# Reading the interface of a TssJ minibinder

The target is TssJ, a type VI secretion system lipoprotein from Zooshikella: MMKKRCSWPMTLCWGLITVAISGCSGVTEKITNLWSSPNAVKEIAVVAEPAANQNSATALDIVFVYENELVKQLPDTGPKWFQARAQWQQQYPQQFEWISLQIPPGQQVKQVTLPDRASDAQYIVGFANYLTEQGQYPFNLTPLKQVQIRLQADRIEVIDKTMN

The starting binder has 92 residues: SEEFEREVRRLLAEIRRSIAEVLESASDDEPFEVPAFEERFSDGATVEVDLPRRDPDDSQLRVSIRRASEEERELFARAAARALGLPVVVSR

In silico complex, binder last:
């Protein structure tokens, strides 16, 4: 007397695992996409606290990169970006764009007008000309939906307003 | 250039005056838009400026500058933020 009912569920589970792994390039692309957060940005706001950038106006660039290959070539600080951006425009006129802001302390922009191609961007990053090194690190906006960029005295905090 | 800087200061003074005129003539609680500005500088750069006022706590100067170097664009944006005390947003 033989009971063979359990083999059906184990075969089905094994089949699902095989399907998930069988397409090496397909699985790799899906896994890469899951770990490379897709562009979720819908809105960008900027709020400068009263002491922002040591009581100085902040130059802030929001950069939209349309070619993944360029992401690794981005400068690793705000000051380096501001020095390089003219050359980037000359070399890559169709593969990226940016919006420049000048924001006095205590001011805000509740909604930055995004470029028409913003939803096509592969990577969205902010650069600022902070006086302190802490505020010179780039900040990745790509996975955030309702972005608020808070300019503080010595650093920049980025919040997704859709998250409690 | 010195000529570009002088032209920028003149344009910003005109914008500030126009903002003051709109605010002085406001009669109700409804927000008002300042008329758009369009200027061609002597070196061939062109600028379009508007100030959409939707919220008294969220005024910004929106700027589009063409045929200008990145140095000229930054000079304009910094000078405008200082002269007007408003956020300046520059698009390409």
């Amino acid at each position: 007397m033989m009971k063979k009912r359990c083999s059906w569920p184990m075969t089905l589970c094994w089949g699902l695992i095989t399907v998930a792994i069988s397409g090496c390039s397909g699985v790799t692309e899906k896994i890469t996409n899951l770990w490379s957060s897709p562009n979720a940005v819908k809105e960008i706001a900027v709020v400068a606290e009263p002491a922002a950038n040591q009581n100085s106006a902040t130059a802030l660039d929001i950069v939209f990169v349309y070619e993944n290959e360029l992401v690794k070539q981005l400068p690793d600080t705000g000051p380096k970006w501001f020095q390089a951006r003219a050359q980037w425009q000359q070399q890559y006129p169709q593969q990226f764009e940016w919006i420049s802001l000048q924001i006095p302390p205590g001011q805000q922009v509740k909604q930055v007008t995004l470029p028409d191609r913003a939803s096509d961007a592969q990577y969205i990053v902010g650069f600022a000309n902070y006086l302190t090194e802490q505020g010179q690190y780039p900040f990745n906006l790509t996975p955030l939906k309702q972005v608020q960029i808070r300019l503080q005295a010595d650093r920049i905090e980025v919040i997704d307003k859709t998250m409690n | 250039s010195e000529e570009f800087e002088r032209e920028v200061r003149r344009l910003l003074a005109e914008i500030r005056r126009s903002i003051a005129e709109v605010l002085e003539s406001a009669s109700d609680d409804e927000p008002f838009e300042v008329p758009a500005f369009e200027e061609r500088f002597s070196d061939g750069a062109t600028v379009e400026v508007d100030l959409p006022r939707r919220d008294p706590d969220d005024s910004q100067l929106r700027v589009s500058i063409r045929r200008a170097s990145e140095e000229e664009r930054e000079l304009f944006a910094r000078a405008a933020a200082r002269a007007l005390g408003l956020p300046v947003v520059v698009s390409r």

The site centers on the target strand from W98 to I103. The binder's fourth strand pairs with it, V88 and V90 making backbone hydrogen bonds to target Q102 and S100, respectively. The binder's second helix lies against target R85, A86, W98 and Q102, while an acidic binder loop (D55, D57, D58) meets target Q108 through K110.

All structures and outcomes here come from computation, not from measurement. Each design modifies the running best and is compared with it.

## Around the end of the second helix

The first design, R54→H + A81→I, ranks far worse than the start and is dropped. Binder position 54 has no stable target contact with either residue. Binder A81 only grazes target Q102 and P104, whereas isoleucine presses against Q102, and binder D58 loses its packing on target V109. The branched side chain may crowd the helix against the target, though neither substitution is tested alone.

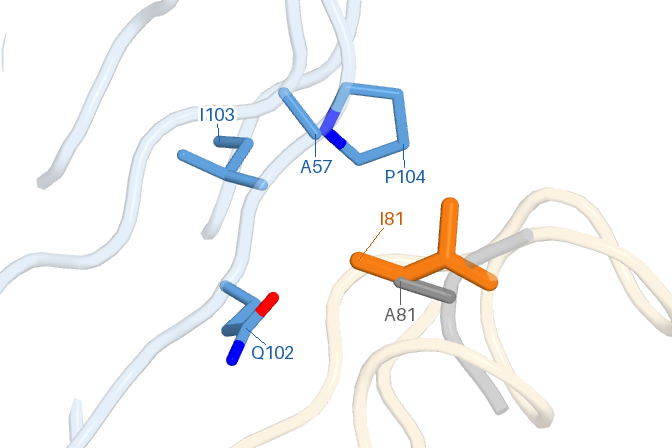
A81→I beside target A57, Q102, I103 and P104, with the old side chain gray, the new one orange and target residues blue. Dashes in these pictures mark polar contacts in a single prediction; a bond that most other predictions lack is treated as absent in the text.

With G85→N, predicted affinity increases, and this design becomes the running best. The binder's loop glycine sits at the fringe of target P104 and Q107; with asparagine, a backbone hydrogen bond to Q107 forms. Asparagine can adopt turn conformations typical of glycine but is less flexible, so it may steady the loop for that bond.

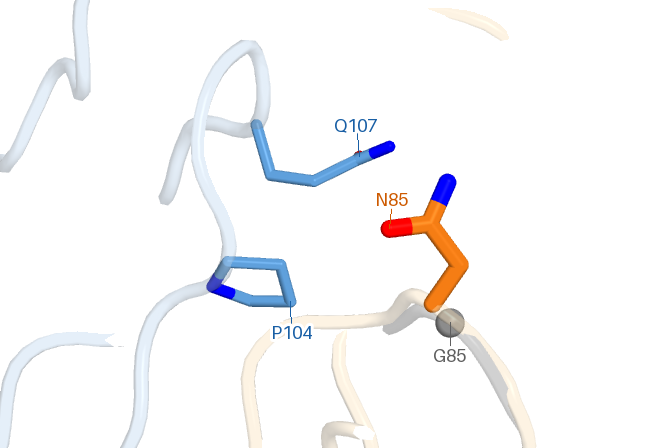
G85→N beside target P104 and Q107.

## The helix face and the paired strand

E70→D ranks about the same and is not kept. In the binder's second helix, glutamate rests against target W98, while the shorter aspartate packs against target R85 and forms a salt bridge with it. One interaction seems to pay for the other.

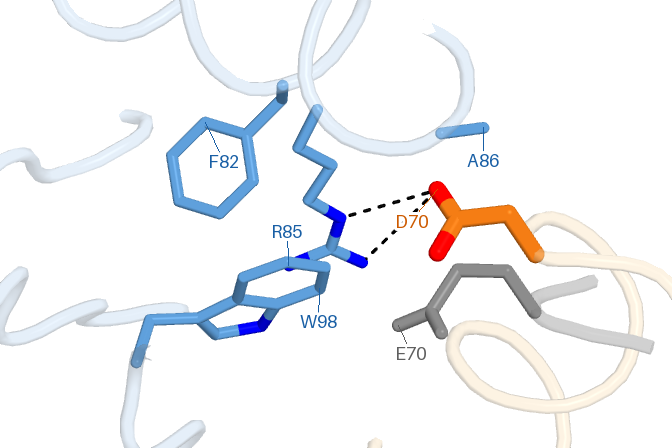
E70→D among target F82, R85, A86 and W98.

V90→W is predicted to bind more weakly, so valine stays. Tryptophan keeps the strand's backbone bond to target S100 and spreads over S100, L101 and Q102. Meanwhile, target K110 gains a salt bridge to binder D57 but loses the packing of binder D58. Fitting the large ring may disturb how the rest of the binder sits.

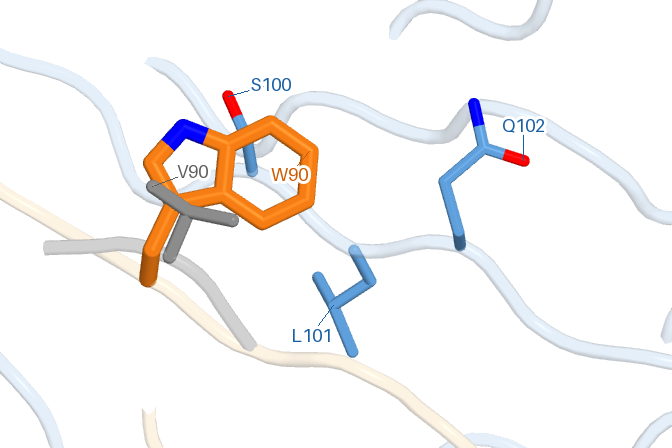
V90→W along target S100, L101 and Q102.

R82→M leaves predicted affinity essentially unchanged and is not adopted. The binder's helix arginine has no lasting target contact, whereas methionine reaches target A57 and P104. That nonpolar match is chemically sensible, yet brings no evident gain.

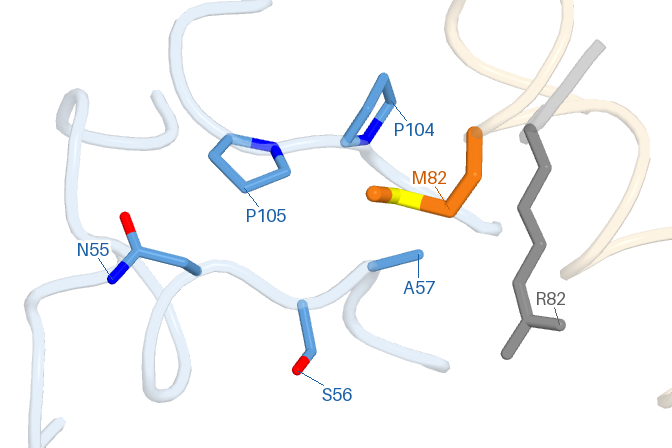
R82→M near target A57, P104 and P105.

E74→R + V88→I is computed to be unfavorable and is discarded. Binder E74 forms a salt bridge with target R85; arginine, with the opposite charge, finds no stable partner. Binder I88 retains the backbone bond to target Q102 and adds packing there, and the binder shifts on the target. Either the charge reversal or the extra bulk could be responsible.

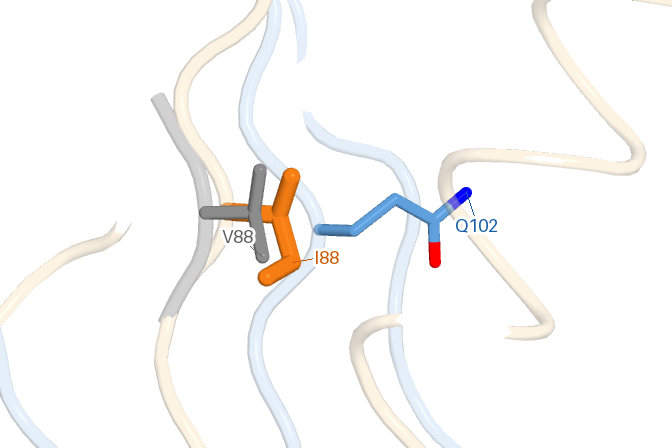
V88→I beside target Q102.

For D57→Y + E74→P, predicted affinity decreases sharply, and the running best stands. Binder position 57 loses its backbone hydrogen bond to target Q108, and position 74 its salt bridge to target R85. Binder D58 also lets go of target K110. Proline lacks the amide hydrogen that a helix uses, making distortion plausible, but the pair does not isolate it.

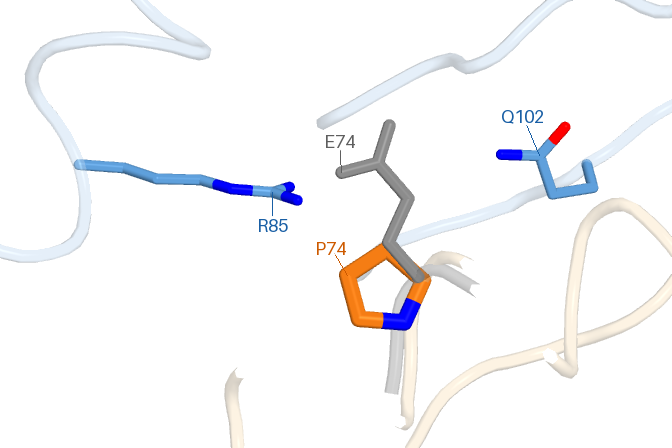
E74→P near target R85 and Q102.

V88→Q ranks far worse and is rejected. Binder V88 pairs its backbone with target Q102, but the glutamine variant cannot be placed reliably, so its contacts are unknown. Valine is compact, nonpolar and suited to strands; a long polar side chain may unsettle the pairing.

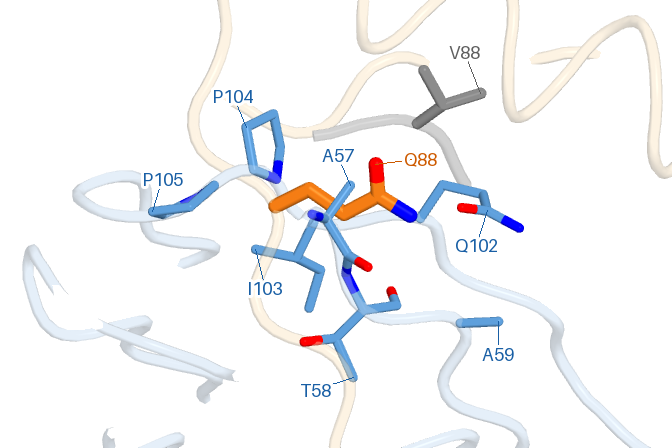
V88→Q laid onto the earlier design's pose, near target A57, A59, Q102 and P104.

## The binder's C-terminus

S91→D is computed to be neutral, and serine stays. Neither residue at this binder strand position holds a target contact, which probably explains why the added charge matters little.

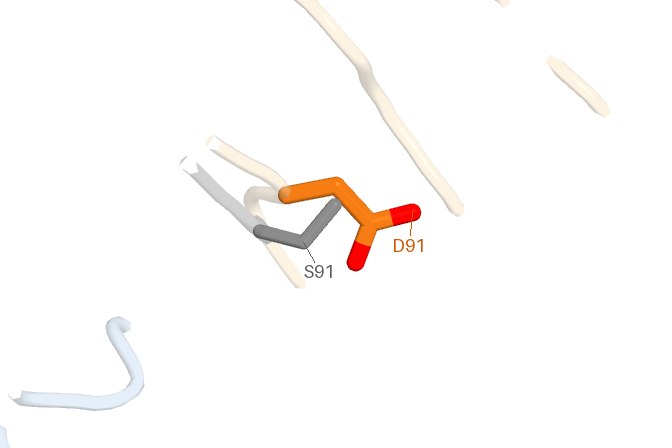
S91→D, with no target residue close enough to draw.

R92→N ranks level with the running best and is not kept. The binder's terminal arginine only brushes target Q89 and W98 in the running best, so little seems lost when asparagine makes no stable contact.

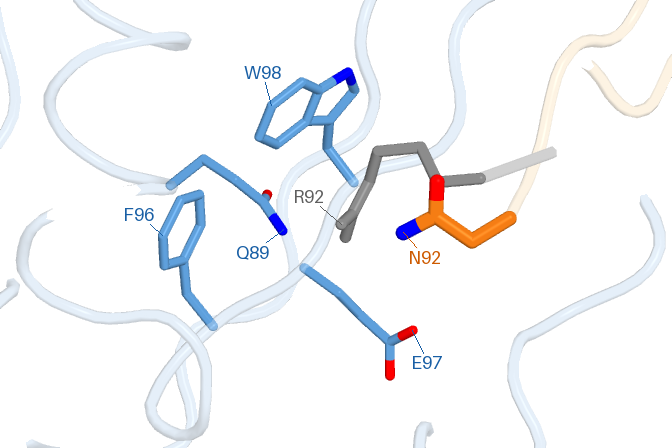
R92→N near target Q89, F96, E97 and W98.

## The second helix and the neighboring loops

E74→Y + R78→Q makes no appreciable difference to predicted affinity and is set aside. Binder Y74 trades the salt bridge with target R85 for packing on target A59 and F82 and a hydrogen bond to target N129. Binder Q78 settles against target Q102, which arginine only skims. The new contacts may offset the lost charge pair.

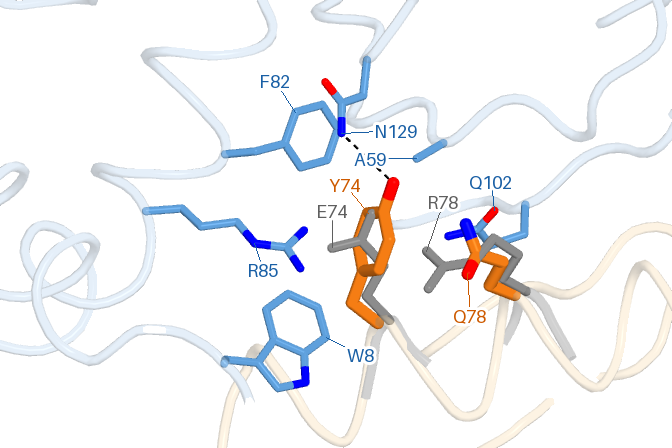
E74→Y + R78→Q, with the old binder laid onto the new pose, near target A59, F82, R85, Q102 and N129.

P87→A ranks about the same, so proline remains. Just ahead of the binder's paired strand, proline lies against target Q107 and V109, while alanine contacts target I103. Either small nonpolar residue apparently finds a surface to rest on.

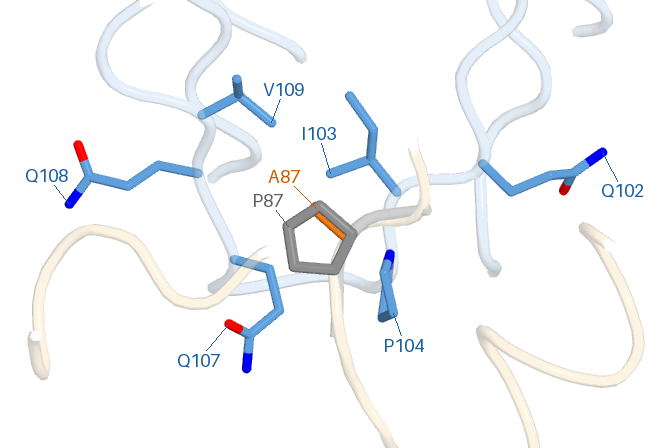
P87→A among target I103, Q107 and V109.

Predicted affinity holds steady with L86→I, which is not carried forward. Both isomers make only glancing contact with target Q102 and P104 from this binder loop, so moving the branch point seems to change little.

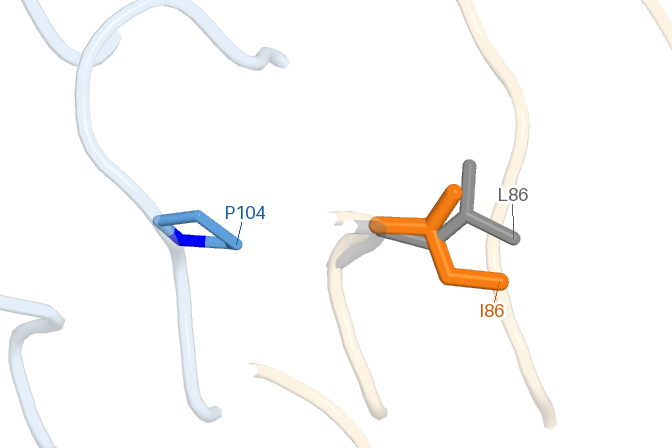
L86→I beside target P104.

D57→Y + R78→Y is computed to be neutral and is not adopted. Binder Y57 again gives up the backbone bond to target Q108. Binder Y78 covers target A57 and Q102, while binder E74 loses its salt bridge to target R85. Since Y57 is tolerated here, proline looks the likelier cause of the large drop with D57→Y + E74→P, although Y78 could be masking a cost.

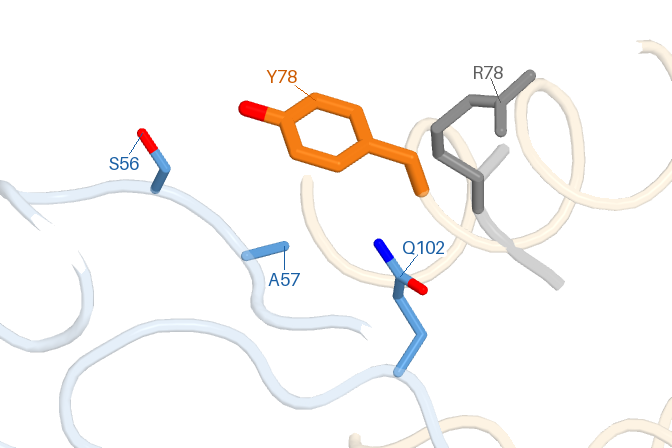
R78→Y beside target S56, A57 and Q102.

D55→I + A77→V ranks on a par with the running best, which stays. Isoleucine removes the binder loop's salt bridge from position 55 to target K110, and binder V77 meets target Q102 as alanine does. The bridge appears dispensable in this pair, as solvent-exposed charge pairs often are.

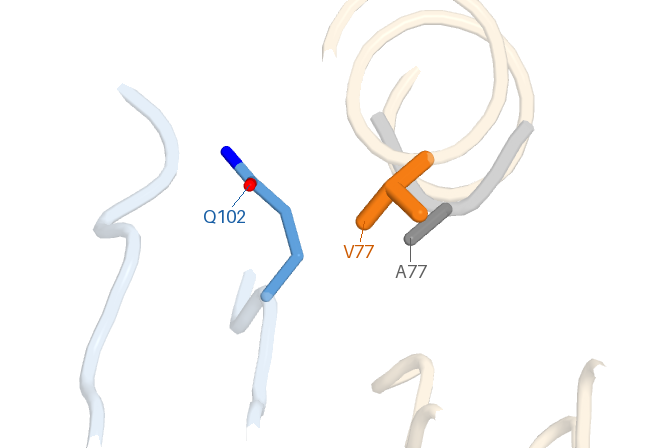
A77→V beside target Q102.

V8→T + R78→H is predicted to bind more tightly, and both substitutions join N85 in the running best. Position 8, in the binder's first helix, has no stable target contact before or after. Binder H78 packs against target Q102 and hydrogen-bonds to it, where arginine makes only slight contact. Target S100 also gains packing from binder V90 and a hydrogen bond from binder R92.

Glutamine and tyrosine at binder position 78 also pack against target Q102, in designs with no net gain, so histidine's hydrogen bond may be the difference. No design separates it from V8→T, however.

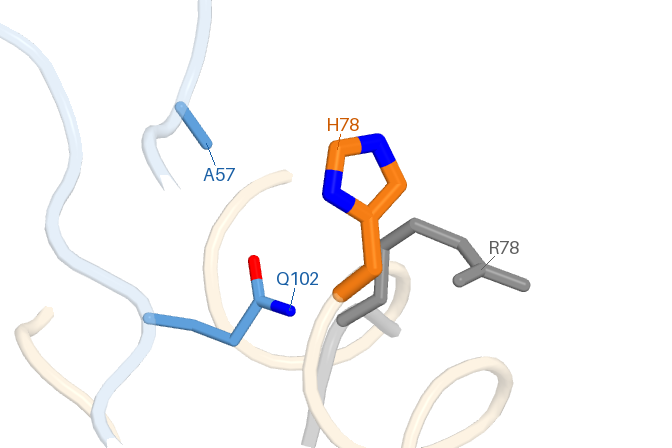
R78→H beside target A57 and Q102.

A81→I + L86→H is computed to be strongly unfavorable and is dropped. In the running best, binder A81 nestles against target Q102 and P104, with binder L86 at their edge. The variant has no dependable placement from which to read contacts. Both designs containing I81 fall steeply, which suggests, without proving, that space there is limited.

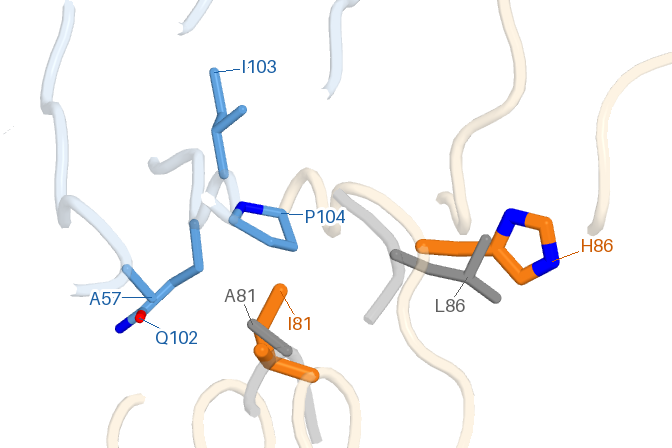
A81→I + L86→H near target A57, Q102, I103 and P104.

E70→D, now made on the running best with T8 and H78, again ranks about the same and is not kept. Aspartate exchanges packing on target W98 for a salt bridge with target R85, and binder R92 loses its hydrogen bond to target S100. The changes appear to balance.

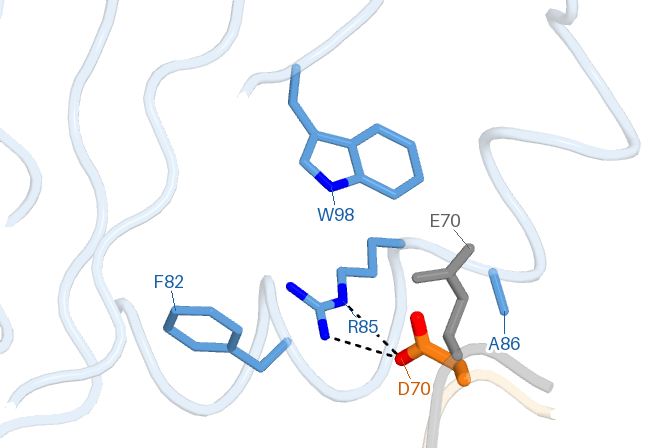
E70→D in the updated binder, among target F82, R85, A86 and W98.

## The whole interface

The overall best design, V8→T + R78→H + G85→N, ranks better than the start and has a confidently predicted interface: SEEFERETRRLLAEIRRSIAEVLESASDDEPFEVPAFEERFSDGATVEVDLPRRDPDDSQLRVSIRRASEEERELFAHAAARALNLPVVVSR

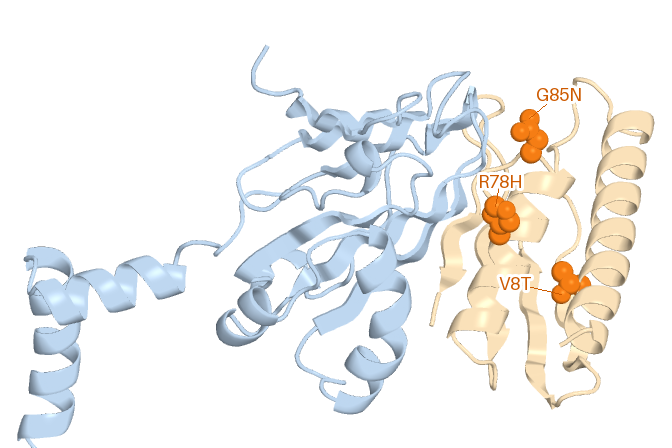
The final complex, with the target pale blue, the binder pale orange and the side chains that differ from the start as orange spheres.

The predictions favor a binder strand paired with target S100 through Q102, with compact valines at binder positions 88 and 90 and binder V89 against target L101. Around target Q102 and P104, they favor a small binder residue at 81 and, at least alongside T8, a hydrogen-bonding histidine at 78. Asparagine at binder position 85, with its backbone bond to target Q107, is the only substitution computed to be favorable on its own.

Acidic binder residues face target R85 and K110, but individual salt bridges can be lost with no net predicted cost, and binder positions 70, 82, 86, 87, 91 and 92 each accept a replacement. The hold of binder D58 on target V109 and K110 may matter more, since it loosens in several designs that rank worse. The predictions argue against glutamine at binder position 88 and tryptophan at 90 and, less certainly because these come in pairs, against isoleucine at 81 or 88 and proline or arginine at 74.